# Tuning a minibinder against a RelE/ParE family toxin

The binder covers a surface of strands and flanking helices, where hydrophobic side chains and exposed backbone lie among several lysines. This surface belongs to the target, a RelE/ParE family toxin of a type II toxin-antitoxin system from Bacillota.

Target sequence: MYSLVLSKSSQKFLKKISDKGLMDKIRTELARIKEDYTIGSRKTGDLKGFWSLDVYYNKTNYEICYELIEDKGKFILVVLIGTRENFYKEVKRYIKTKH

Starting binder, 94 residues: VNFDALLSEEDREDLLENLEDIVEKAEAKKGKLSKKKRKELIKKAKEIIKFVKKPGITYREVFNRLKPLSDSFGLPVIVYDGIIYFSSWELFYQ

Structure prediction before any mutation:
Amino acid sequence: MYSLVLSKSSQKFLKKISDKGLMDKIRTELARIKEDYTIGSRKTGDLKGFWSLDVYYNKTNYEICYELIEDKGKFILVVLIGTRENFYKEVKRYIKTKH
Amino acid sequence: VNFDALLSEEDREDLLENLEDIVEKAEAKKGKLSKKKRKELIKKAKEIIKFVKKPGITYREVFNRLKPLSDSFGLPVIVYDGIIYFSSWELFYQ
């Protein structure tokens, strides 16, 4: 069973949410990812090694990007949550600054 | 990050924000903890907050304080690519 860990960026995104319906929707989808990470789409190319799940709420597309970490346990690291428009660029920025 | 390096001010602020949120949610009786475990979590989290506010502490010292909290309460803490990731989601939302 995987444990789920949120990145700093993901936690900041969640703290900015004022719409309880959106928060509940994202919370539900995070729980679903924890139960079965394969419900998302495996990324390829520049984003190889990452997964993403689209979350549609109130006419806005959100995206959850995560990766699997099996170093000293089984973890899902949620690296970014955001709107779909800038998501690809933000994940690539994460990869470039990841050390 | 070098584990023997001093905790940066940015990471200190992020850790404090996260720990204070844990205390806040525990005081609001969020999550599925028993009353006894809830009080224990609040006490231990406040002790870590006090420690993290001290100057001259290392990432190793922070991890060594967070790991027992993680083990006792199911609060995921990992080190990945030299970064300590710590979040309370597992505790309060599942």

At the start, the binder's two strands and nearby loops meet the target's S3 to L6 strand and its surroundings, while the binder's first helix reaches target K8, Q11 and K15. All structures and binding outcomes here are computational estimates, and none has been measured. Each trial makes its swaps on the incumbent, the best design so far.

## Trial 1: V52L

The swap V52L is predicted to be neutral. This position in the binder's second helix makes no stable contact with the target as either valine or leucine. Elsewhere, binder I83 gains packing against target K98 and binder Y80 loses its hydrogen bond to that lysine, shifts with no obvious link to the swap. The starting design remains the incumbent.

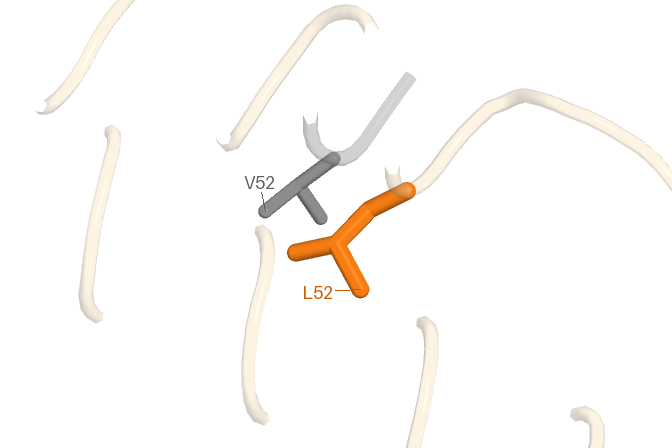
V52L, with the old side chain in gray and the new in orange; target residues, blue in close-ups, are too distant to appear here. Dashes in these pictures mark polar contacts in a single prediction; the discussion ignores those that don't recur across predictions.

## Trial 2: G82V

With G82V, computed binding goes down sharply. G82 sits in the loop between the binder's strands and only grazes target H99, and the valine variant cannot be placed reliably on the target. Glycine allows backbone angles that a branched residue disfavors, so the swap may distort the turn. Glycine stays.

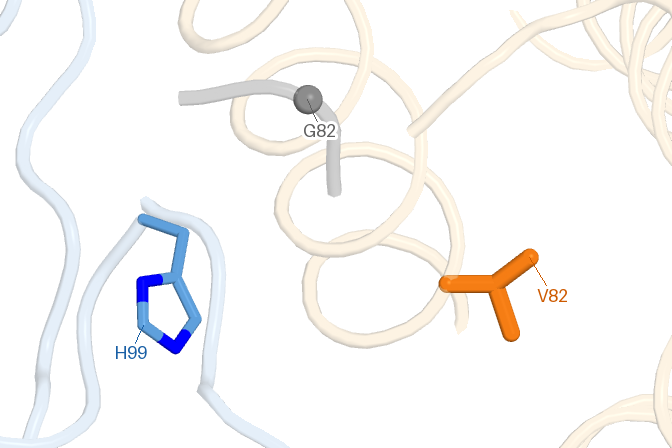
G82V near target H99, with the variant superimposed on the earlier design's pose.

## Trial 3: S87H and Y93E

Together, S87H and Y93E make a poorer predicted binder. In the incumbent, S87 on the second strand rests against target L6 and hydrogen-bonds to its backbone, while loop residue Y93 lies against target R27. The variant's placement is uncertain. Histidine may be too bulky for the serine's site, or the tyrosine ring may be missed, but the effects cannot be separated. Neither swap is kept.

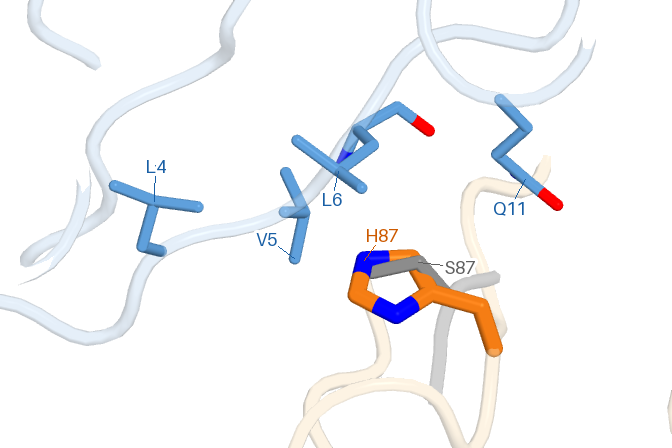
S87H with target L4, V5, L6 and Q11.

## Trial 4: I78V

The I78V variant is predicted to bind far worse. I78, on the binder's first strand, nestles against target V5 and F75, whereas the valine variant yields no dependable model of the complex. Valine is only one carbon smaller, which suggests that this hydrophobic patch needs the full reach of isoleucine. The incumbent stands.

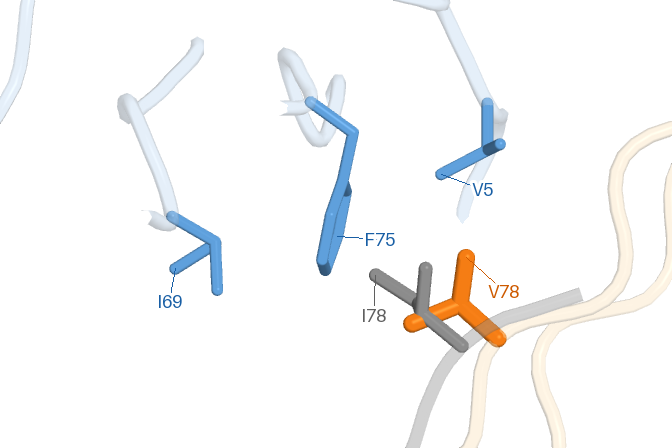
I78V beside target V5, I69 and F75.

## Trial 5: E90D

Computed binding holds about level with E90D. Binder loop residue E90 touches target S3, L4 and K34, hydrogen-bonds to the L4 backbone and forms a salt bridge with K34. The shorter aspartate retains only the salt bridge.

Binder I83 gains contact with target K98, but binder I78 leaves target V5, and binder N18 and Y80 lose their hydrogen bonds to target Q11 and K98, respectively. That these losses are tolerated hints that charge is the main contribution of position 90. The swap is not adopted.

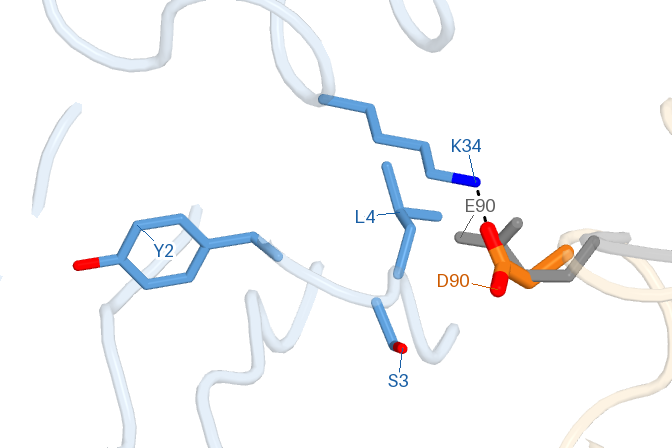
E90D with target Y2, S3, L4 and K34.

## Trial 6: D14Q and D81Q

The pair D14Q and D81Q is predicted to be neutral. On the binder's first helix, Q14 still lies against target K8 but lacks the aspartate's salt bridge. In the loop, binder D81 rests on target K98 and H99, while Q81 only brushes K98. That lysine again gains binder I83 and loses its hydrogen bond with binder Y80. Neither negative charge appears essential, although the swaps are tested only together. The incumbent is unchanged.

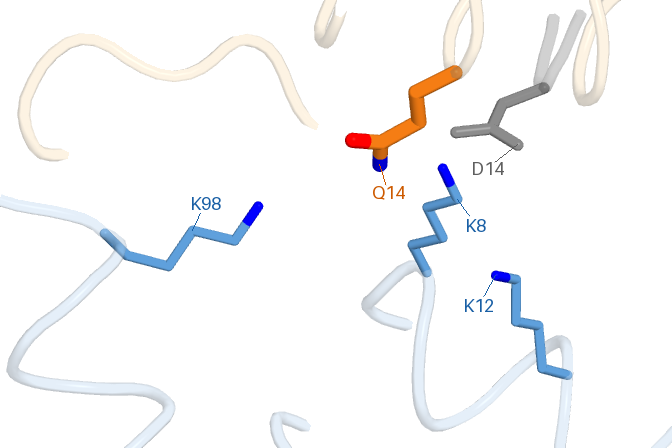
D14Q, shown with target K8, K12 and K98.

## Trial 7: Y80G

The modelled interface deteriorates with Y80G. From the binder's first strand, Y80 packs against target E67, I69 and K98 and hydrogen-bonds to both charged residues. With glycine, no trustworthy binding arrangement emerges. Removing the side chain probably uncovers this patch and may also loosen the strand, and the swap is dropped.

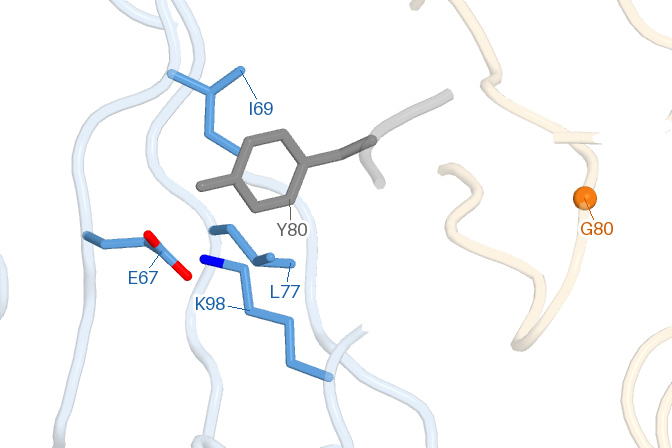
Y80G overlaid on the earlier design's pose, with target E67, I69, L77 and K98.

## Trial 8: G82S and E90I

Combining G82S with E90I is predicted to be deleterious. The swaps remove the binder's loop glycine near target H99 and the carboxylate that pairs with target K34. The resulting complex is too uncertain to reveal new contacts. A strained turn, a lost salt bridge or both could be responsible, and neither swap goes forward.

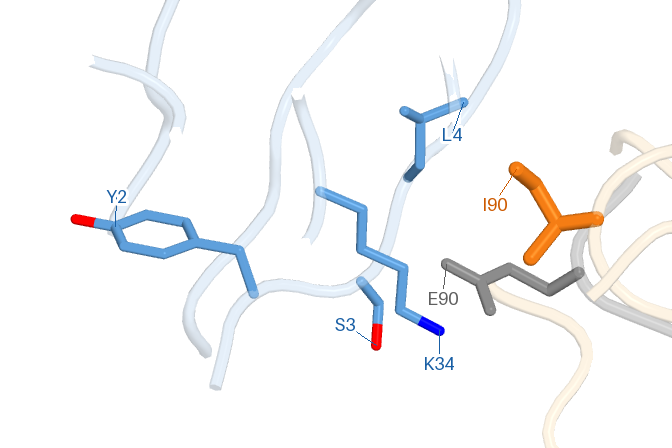
E90I on the earlier design's pose, alongside target Y2, S3, L4 and K34.

## Trial 9: G82L and E90P

The design carrying G82L and E90P is a much poorer predicted binder. It has no reliable position on the target, so any explanation is tentative. Leucine may fit the turn near target H99 badly, while proline restricts the backbone and offers no charge to target K34. Both swaps are discarded, with their separate costs unknown.

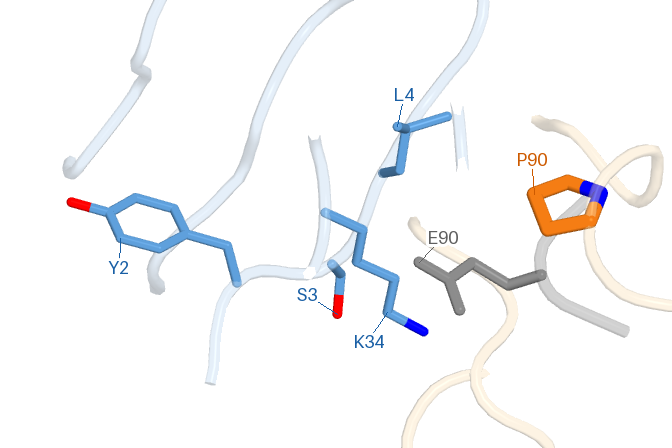
E90P with target Y2, S3, L4 and K34.

## Trial 10: Y80L

Y80L leaves computed binding essentially unchanged. Leucine gives up the tyrosine's hydrogen bonds and its contact with target E67, but still covers target I69 and K98. Binder I83 also settles against K98. Taken with the glycine result, this suggests that packing bulk matters more at position 80 than the tyrosine hydroxyl does. The incumbent keeps Y80.

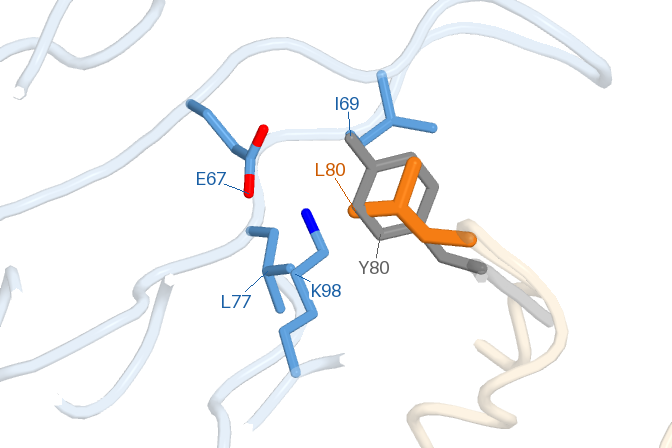
Y80L among target E67, I69, L77 and K98.

## Trial 11: E90R

E90R is predicted to be strongly deleterious. The glutamate's salt bridge to target K34 becomes impossible, and the model cannot say with confidence where the variant sits. Repulsion between arginine and that lysine is a plausible cause, perhaps compounded by the larger side chain. The swap is rejected.

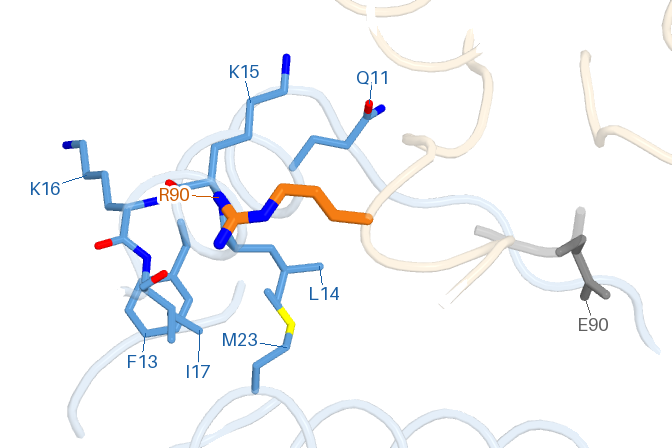
E90R, drawn with target residues including Q11, L14, K15 and M23.

## Trial 12: E90L

With E90L, the design is predicted to bind worse. Leucine touches only target L4, giving up the glutamate's other packing, its bond to the target backbone and its salt bridge with target K34. Binder Y85 gains contact with target V5 but loses its hydrogen bond to target Y94. Binder S87 also loses its bond to the target L6 backbone, and binder D81 no longer rests on target K98. Hydrophobic contact seems a poor substitute for the charge pair, and E90 stays.

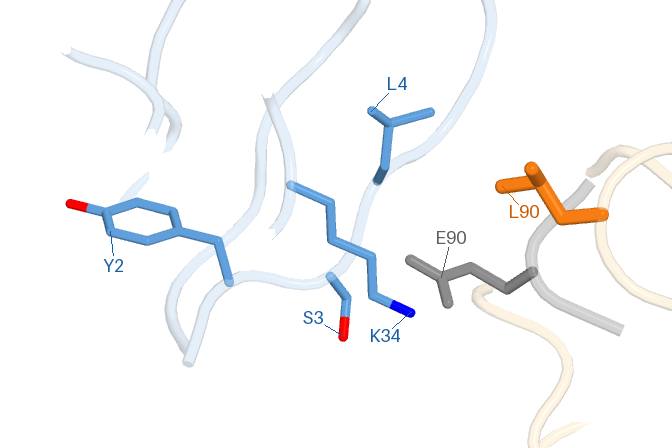
E90L beside target Y2, S3, L4 and K34.

## Trial 13: Y80H and W89Y

With Y80H and W89Y, the modelled interface improves. H80 preserves the hydrogen bond to target E67 and the packing against E67 and I69, but lets go of target K98, which binder I83 now contacts. In the loop after the binder's second strand, W89 touches target L6 and L30, whereas Y89 also reaches L4, L14 and R27. Binder N18 loses its hydrogen bond to target Q11.

The smaller tyrosine ring may seat more fully in this mostly leucine-lined pocket, but neither swap is tested alone, so the credit belongs to the pair. Both enter the new incumbent.

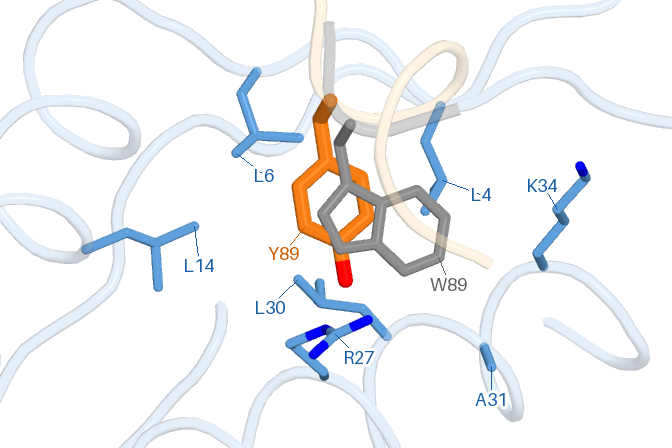
W89Y with target L4, L6, L14, R27, L30, A31 and K34.

## Trial 14: P76K

Computed binding goes up with P76K. On the incumbent's first strand, P76 lies against target V5 and F75, while lysine contacts S3 and V5. Binder Y93 gains a backbone hydrogen bond to target R27, and packing is lost between binder S87 and target L6 and between binder E90 and target K34.

The new lysine forms no salt bridge, and the contacts give no clear reason for the gain. One possibility is that the strand benefits from losing proline's rigid backbone. K76 is carried forward.

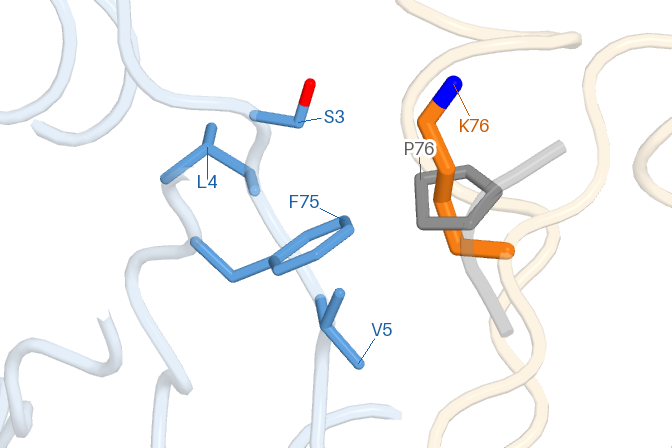
P76K next to target S3, L4, V5 and F75.

## Trial 15: E90Q

E90Q gives a poorer predicted binder than the incumbent. Glutamine retains the contacts with target S3 and L4 and the hydrogen bond to the L4 backbone. It even packs against target K34, but cannot form the salt bridge. This complements E90D, which keeps the charge, sheds the other contacts and is tolerated. Together they point to negative charge as the key property here, and glutamate is retained.

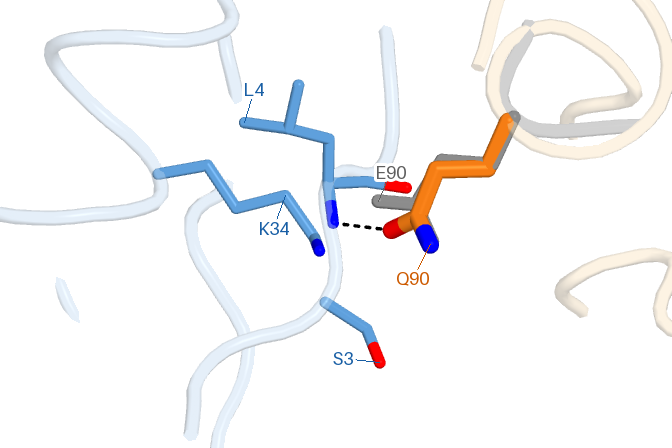
E90Q with target S3, L4 and K34.

## Trial 16: E90L

When E90L is made on the current incumbent, the modelled interface deteriorates severely. Leucine can reproduce neither the glutamate's bond to the target L4 backbone nor its pairing with target K34, and this time the variant finds no convincing placement. The swaps at positions 76, 80 and 89 apparently do not relieve the need for an acid. The incumbent holds.

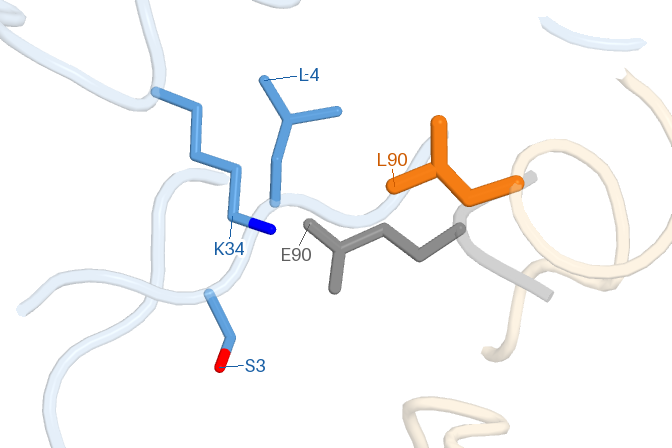
E90L, shown with target S3, L4 and K34.

## Trial 17: N18V

N18V is predicted to be beneficial. In the binder's first helix, both the old asparagine and the new valine merely skim target Q11, so direct contact does not explain the result. Elsewhere, binder E24 gains a salt bridge with target K15, and binder Y93 gains packing against target M23 while losing its backbone hydrogen bond to target R27. A salt bridge between binder D14 and target K12 also disappears. A small shift in how the helix sits may be involved. V18 is kept.

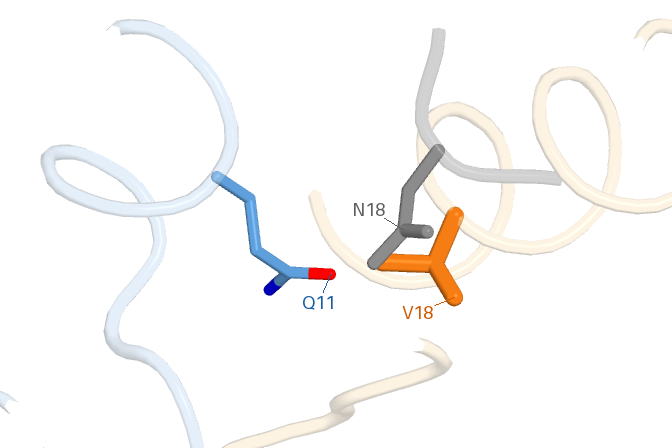
N18V near target Q11.

## The resulting design

The best design overall comes from trial 17 and carries N18V, P76K, Y80H and W89Y. It is predicted to bind far better than the start, and its interface is modelled with confidence.

Final sequence: VNFDALLSEEDREDLLEVLEDIVEKAEAKKGKLSKKKRKELIKKAKEIIKFVKKPGITYREVFNRLKPLSDSFGLKVIVHDGIIYFSSYELFYQ

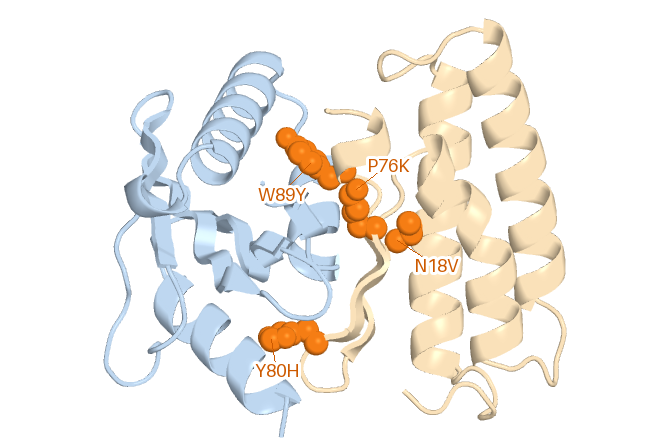
The whole final complex, with the target in pale blue, the binder in pale orange and side chains that differ from the start as orange spheres.

## What this target wants from a binder

The predictions favor close hydrophobic packing over the target's strands, with isoleucine at binder position 78 against target V5 and F75. Position 80 appears to need enough bulk to cover target I69: tyrosine and leucine perform alike, and histidine is favored together with a tyrosine at 89 that sits among target L4, L6, L14, R27 and L30. The clearest polar preference is for an acid at binder position 90, glutamate or aspartate, facing target K34. At position 76, lysine is favored over proline, and at 18, valine over asparagine, for less clear reasons.

Other contacts support the final model, although their individual worth is untested. Binder Y85 hydrogen-bonds to target Y94, binder S87 bonds to the target L6 backbone, and binder Y93 covers target M23 and R27. Acids on the binder's first helix pair with target K8 and K15.

The predictions argue against a neutral or positive residue at 90, shortening I78, stripping the side chain from 80, and combining S87H with Y93E. They also favor keeping G82 in the turn, since every variant that replaces it is predicted to bind worse, though only valine is tested alone.